User: The target is a DUF1904 family protein, with this sequence: MILVPQLIFKGVKAEEVAQLSASLPTELSRLTDTPEDYFTFELVTSLFFNQGNQVAMYPLIEIKQFNRGLTVEQAMAKLIQAAICELGYQECEVYFTHIDKENYYE

The starting minibinder is: NELLDRLAEAIERGDKEEAEEFFREIERDIEENGGMSAEERRRLRRLMVSFLITFLDEEANRIVDSVSRALRAAQ

Predicted starting complex, target first:
């Protein structure tokens, strides 16, 4: 079973990730030509600090996947940013971590 | 918003060039007159996604990225 792309969320709430896990796969699947059930959604609860103080974090999403090329990955980022904005956030940072296929064992 | 309505119609018709013109017009409007309401921003972002899904190429990404940067700068 292939469990990529992995979407890893920081700076959002658990109920928001649950909501996104119900809505995003349809559009991500169409954009990537990848089955909906390949997409996994993980929340990482984190504390953020700046200059000695705990601070609020903006939404930060890491996507771990095989390299899909710049055109597709830029569109994935825009889709995720749009979905986060719909939740009421003003900004959302997205970055990709490419899995080396030779190091992935299914 | 009349520009967003026109953009939506162009995307629905599959008219890439017309949609690109409206995106550039929206970008200029944001830069000259400030940002958009929260509702307008959400709608614009959805239109960006619809446009990218429909045309998915380097040029479409560049235009959407340019408008996205203008939106962020205006916030």

Advisor: All structures and outcomes discussed here are computed predictions, plausible but not verified by measurement.

User: Give a verdict on the binder substitutions Asn61 to Tyr and Arg72 to Ala: tighter, looser, or the same binding?

Advisor: Much looser, the predictions say. Asn61 hydrogen-bonds to the backbone of target Thr71 and rests against target Gln74, while Arg72 forms a salt bridge with target Glu93. The candidate has no reliable placement, so either substitution could be responsible.

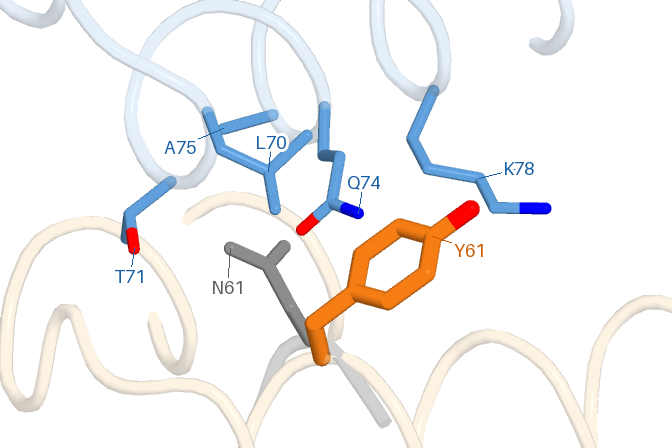
Binder Asn61 (gray) to Tyr (orange), with target Thr71, Gln74, Ala75 and Lys78 in blue. Each close-up shows one of several predicted models, with close polar atoms joined by dashes; only those that persist from model to model count as bonds in the text.

User: What's the verdict on Asp65 to Leu with Gln75 to Asp?

Advisor: Unfavourable, with weaker predicted binding. Asp65 grazes target Lys78, and Gln75 hydrogen-bonds to the backbone of target Gln90. The new contacts are uncertain, but losing a negative charge near lysine or an amide's hydrogen-bond donor could hurt.

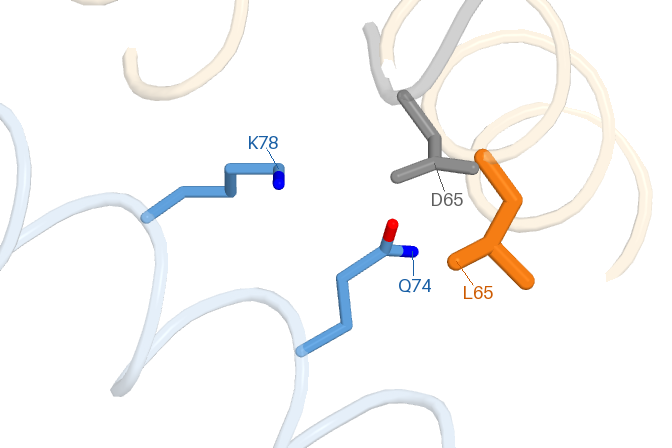
Asp65 to Leu, beside target Gln74 and Lys78.

User: Briefly describe the consequence of Asn61 to Gln with Arg72 to Lys.

Advisor: A steep predicted decline, with no dependable bound structure. Both substitutions conserve chemistry, so geometry may matter: glutamine's extra carbon could misalign the amide that meets target Thr71.

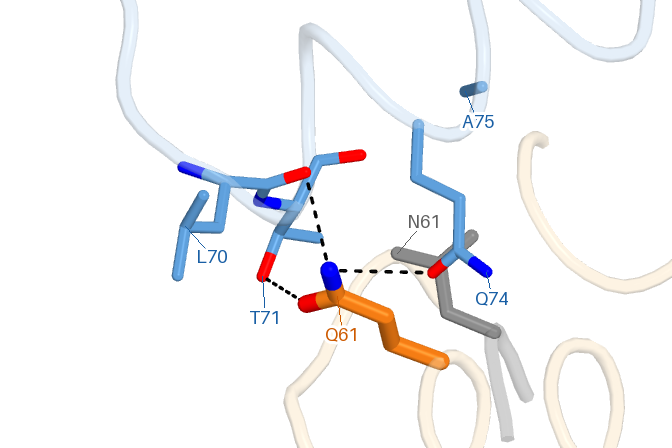
Asn61 to Gln, near target Thr71, Gln74 and Ala75.

User: Do Arg42 to Glu and Arg46 to Ser reduce binding?

Advisor: Yes, they are expected to. Arg42 lies against target Cys85, and Arg46 pairs with target Glu27 and Glu86. The candidate's position is unresolved, but removing two positive charges and adding a negative one probably suits this acidic patch poorly.

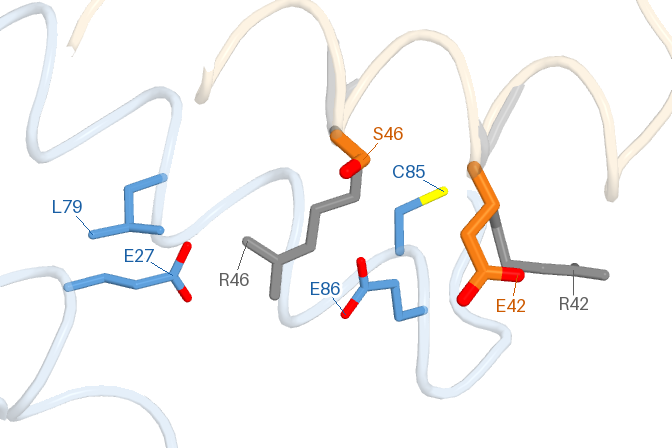
Arg42 to Glu and Arg46 to Ser, overlaid on the earlier pose near target Glu27, Cys85 and Glu86.

User: Does Val49 to Phe with Asp57 to Thr compromise binding relative to the working design?

Advisor: Yes, severely, as modelled. Val49 sits against target Leu79, while Asp57, in a loop, only skims target Thr71. A phenyl ring may crowd the valine's site, though no clear complex emerges to show it.

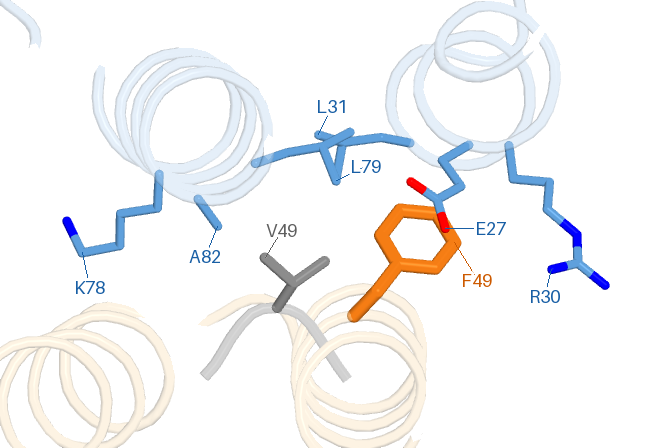
Val49 to Phe, among target Glu27, Leu31, Leu79 and Ala82.

User: Judge Arg42 to Ala with Arg72 to Ala: does binding drop?

Advisor: No, predicted binding holds about steady. The contact with target Cys85 gives way to a faint touch on Glu86, the Glu93 salt bridge disappears, and binder Leu56 picks up target Ala75. Both arginines look dispensable, which points to Asn61 in the earlier pairings with position 72. The starting sequence remains the working design.

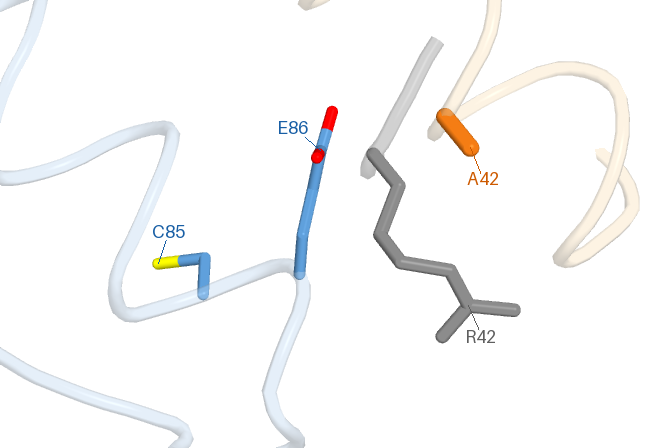
Arg42 to Ala, beside target Cys85 and Glu86.

User: Leu52 to Thr with Arg72 to Leu: tighter, looser, or the same?

Advisor: Far looser by prediction, without a trustworthy pose. Leu52, on the binder's third helix, covers target Ala75 and Lys78. Since Arg72 seems expendable, the likelier cause is short, polar threonine failing to replace that hydrophobic packing.

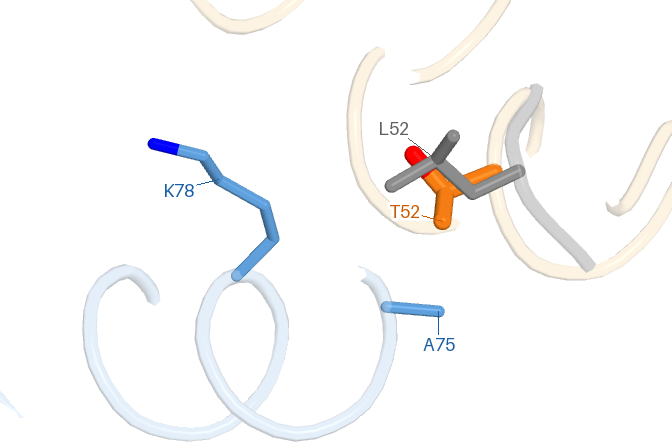
Leu52 to Thr, facing target Ala75 and Lys78.

User: What's the verdict on Leu56 to Asn with Arg72 to Lys?

Advisor: Unfavourable: computed binding weakens. Leu56 leans on target Thr71 from the binder's loop. A polar amide may be costly to bury there, although the new arrangement is uncertain.

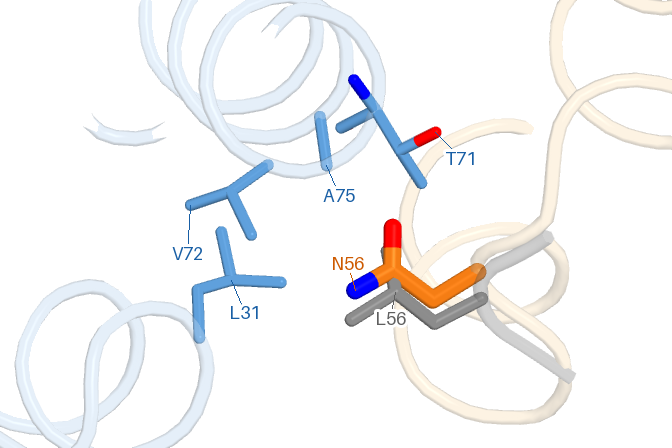
Leu56 to Asn, near target Leu31, Thr71, Val72 and Ala75.

User: Sum up the consequence of Ser68 to Met.

Advisor: A large predicted improvement. On the binder's fourth helix, serine hardly reaches target Lys78, whereas methionine lies against it, plausibly covering the lysine's hydrocarbon stem. Binder Asn61 trades packing against target Gln74 for hydrogen bonds to Gln74 and Lys78, and binder Leu56 gains target Ala75. Met68 joins the working design.

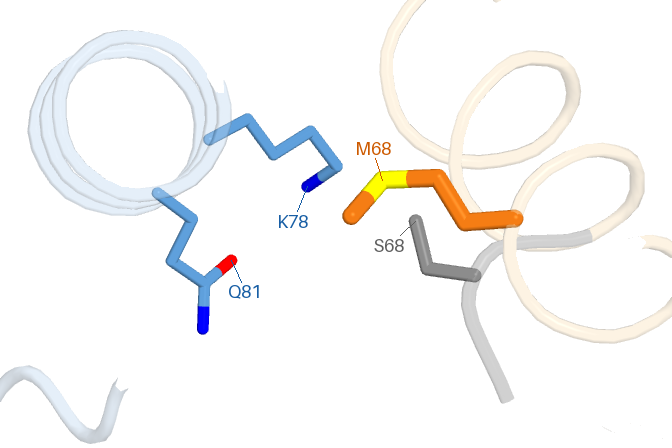
Ser68 to Met, beside target Lys78 and Gln81.

User: Do Val49 to Met and Asn61 to Val reduce binding?

Advisor: Yes, sharply, in the prediction. Met49 reaches target Lys78 and Ala82 as well as Leu79, but binder Leu52 loses Lys78. Val61 touches target Gln74 and Ala75 yet cannot make asparagine's hydrogen bonds to Thr71, Gln74 and Lys78. The added packing apparently fails to compensate.

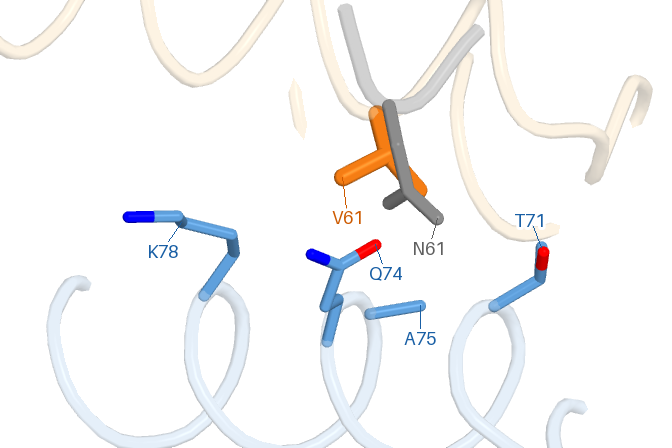
Asn61 to Val, with target Thr71, Gln74, Ala75 and Lys78.

User: Does Leu56 to Trp with Val64 to Ile compromise binding?

Advisor: Yes, a heavy loss is predicted. Leu56 nestles among target Thr71, Val72 and Ala75, and Val64 meets target Lys78. Both replacements add bulk, so crowding is plausible, but the candidate cannot be placed with confidence.

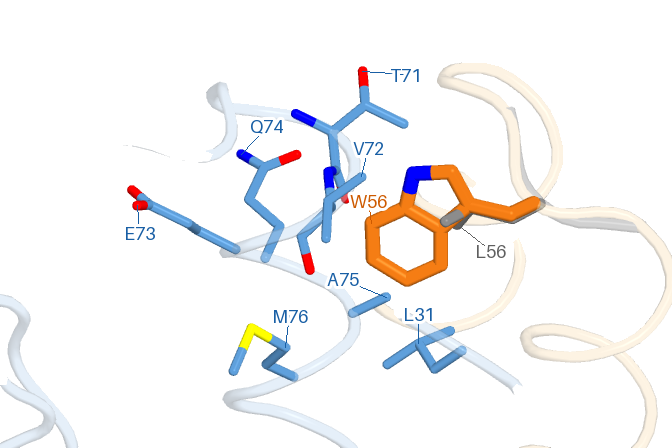
Leu56 to Trp, overlaid on the earlier pose near target Leu31, Thr71, Val72 and Ala75.

User: Judge Val49 to Phe with Leu52 to Gln: does binding drop?

Advisor: Yes, modelled binding plunges, leaving no convincing complex. The original pair covers target Ala75, Lys78 and Leu79. A rigid ring, a buried polar group or both may disrupt this hydrophobic centre.

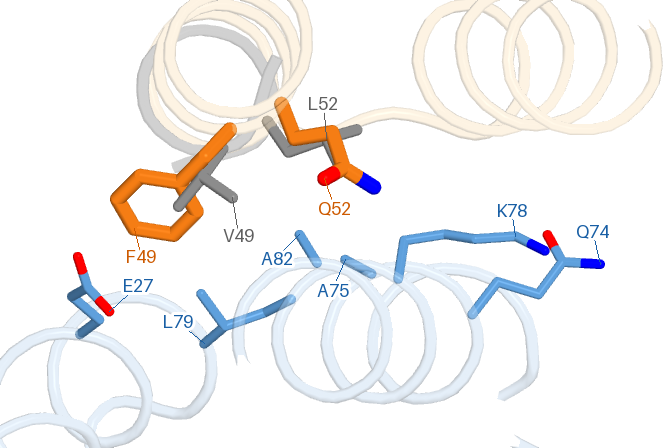
Val49 to Phe and Leu52 to Gln, facing target Ala75, Lys78, Leu79 and Ala82.

User: Arg42 to Asn with Asp57 to Phe: tighter, looser, or the same?

Advisor: Much looser, as computed. Arg42 only brushes target Glu86, as Asp57 does target Thr71, and the new interface is unresolved. These contacts don't explain the loss.

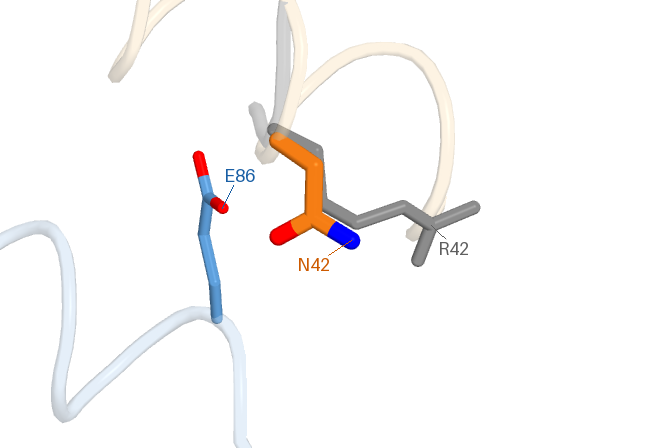
Arg42 to Asn, beside target Glu86.

User: What's the verdict on Arg46 to Tyr with Asn61 to Tyr?

Advisor: Very unfavourable, with far weaker expected binding and no settled pose. Tyrosine cannot reproduce Arg46's salt bridge to target Glu86, and is probably too long to mimic Asn61's hydrogen bonds.

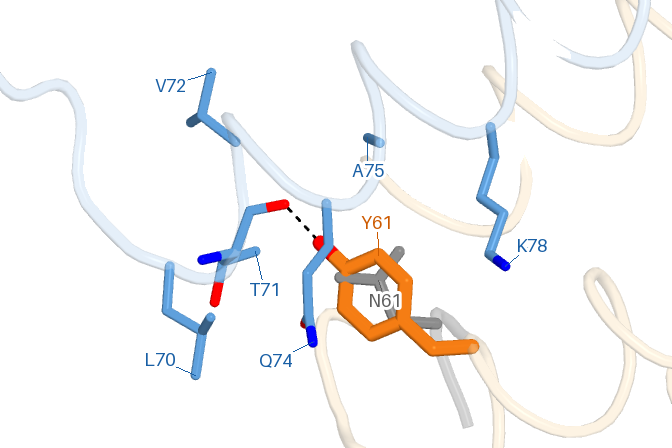
Asn61 to Tyr, near target Thr71, Gln74 and Lys78.

User: Sum up the consequence of Val49 to Met alone.

Advisor: A predicted decline. Methionine keeps target Leu79 and adds Ala82, so the contacts offer no clear reason. The fall is smaller than when Asn61 to Val accompanies it, suggesting that losing Asn61 carries its own cost.

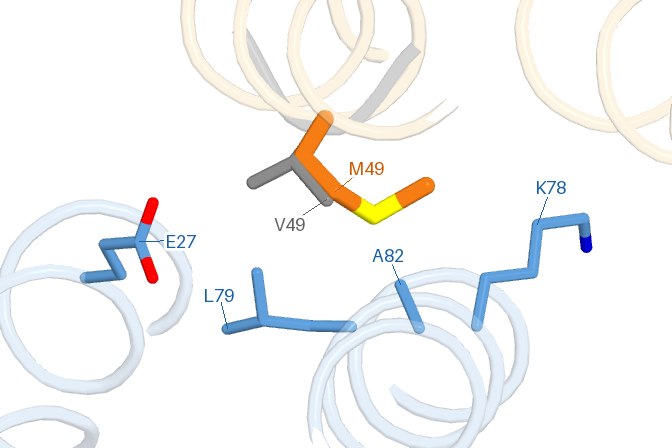
Val49 to Met, among target Glu27, Lys78, Leu79 and Ala82.

User: Do Arg45 to Tyr and Leu56 to Val reduce binding?

Advisor: No, they are predicted to increase it. Tyr45 keeps target Ala82 and Cys85 and adds Glu86, perhaps because its ring offers a broader surface. Val56 meets target Leu31 instead of Thr71, Val72 and Ala75. Binder Val49, Leu52 and Glu58 gain target Glu27, Leu79 and Thr71 respectively, while binder Ile53 loses Leu31 and Asn61 loses its hydrogen bonds to Gln74 and Lys78. Both substitutions enter the working design, though their contributions cannot be separated.

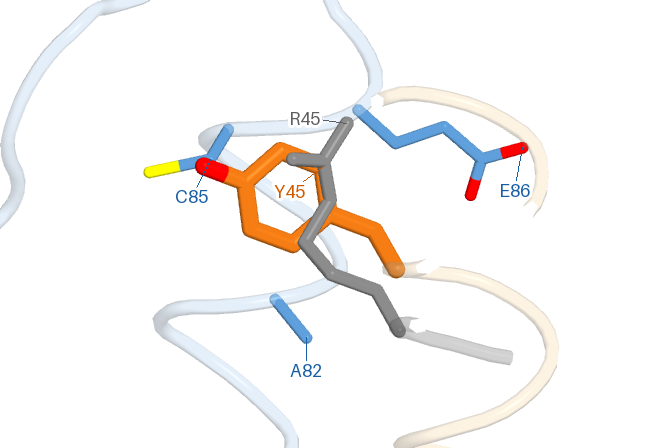
Arg45 to Tyr, against target Ala82, Cys85 and Glu86.

User: Does Val49 to Met with Ile53 to Tyr compromise binding?

Advisor: No, it's a predicted improvement, and both are kept. Met49 gives up target Glu27 but spans Leu79, Ala82 and Ala83. Tyr53 retains isoleucine's contacts with target Glu27, Arg30 and Leu79 and adds Leu31. Because Met49 alone is unfavourable in the earlier working design, the gain may come from Tyr53 or from methionine fitting better among changed neighbours.

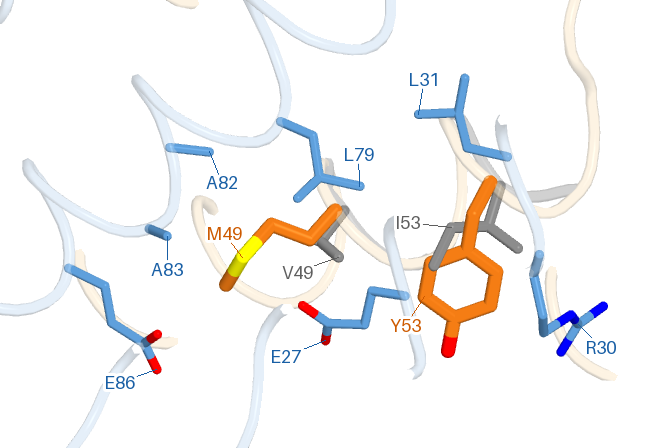
Val49 to Met and Ile53 to Tyr, with target Glu27, Arg30, Leu31, Leu79, Ala82 and Ala83.

User: Which design is best overall?

Advisor: The one combining Tyr45, Met49, Tyr53, Val56 and Met68, which has a confidently modelled interface and far better predicted binding than the start: NELLDRLAEAIERGDKEEAEEFFREIERDIEENGGMSAEERRRLYRLMMSFLYTFVDEEANRIVDSVMRALRAAQ

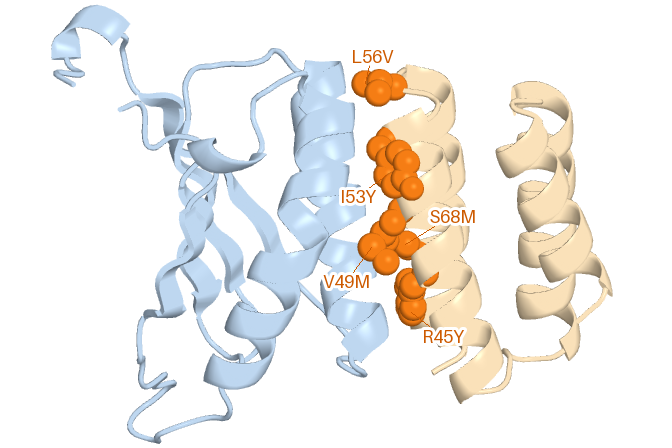
The final complex, with the target pale blue, the binder pale orange and substituted side chains as orange spheres.

User: What does this target want from a binder?

Advisor: The predictions favour hydrophobic and aromatic coverage of the target helix from Thr71 to Glu86. The clearest case is a long, nonpolar side chain at binder position 68, where methionine ends up against target Lys78, Gln81 and Ala82. Binder Tyr45, Met49 and Leu52 line the same helix, while Tyr53 and Val56 reach target Leu31 nearby. Met49 is favoured only in combination.

Polar anchors flank this packing: a short amide at binder position 61 for the backbone of target Thr71, and a positive charge at 46 for target Glu86. Binder Asp65 and Gln75 add a salt bridge to target Lys78 and a hydrogen bond to target Gln90, whereas Arg42 and Arg72 tolerate alanine.

The predictions argue against replacing binder Asn61. More tentatively, since the evidence comes from paired substitutions, they disfavour polar side chains at 52 or 56, large rings at 49 or 56, and giving up Arg46 or Asp57.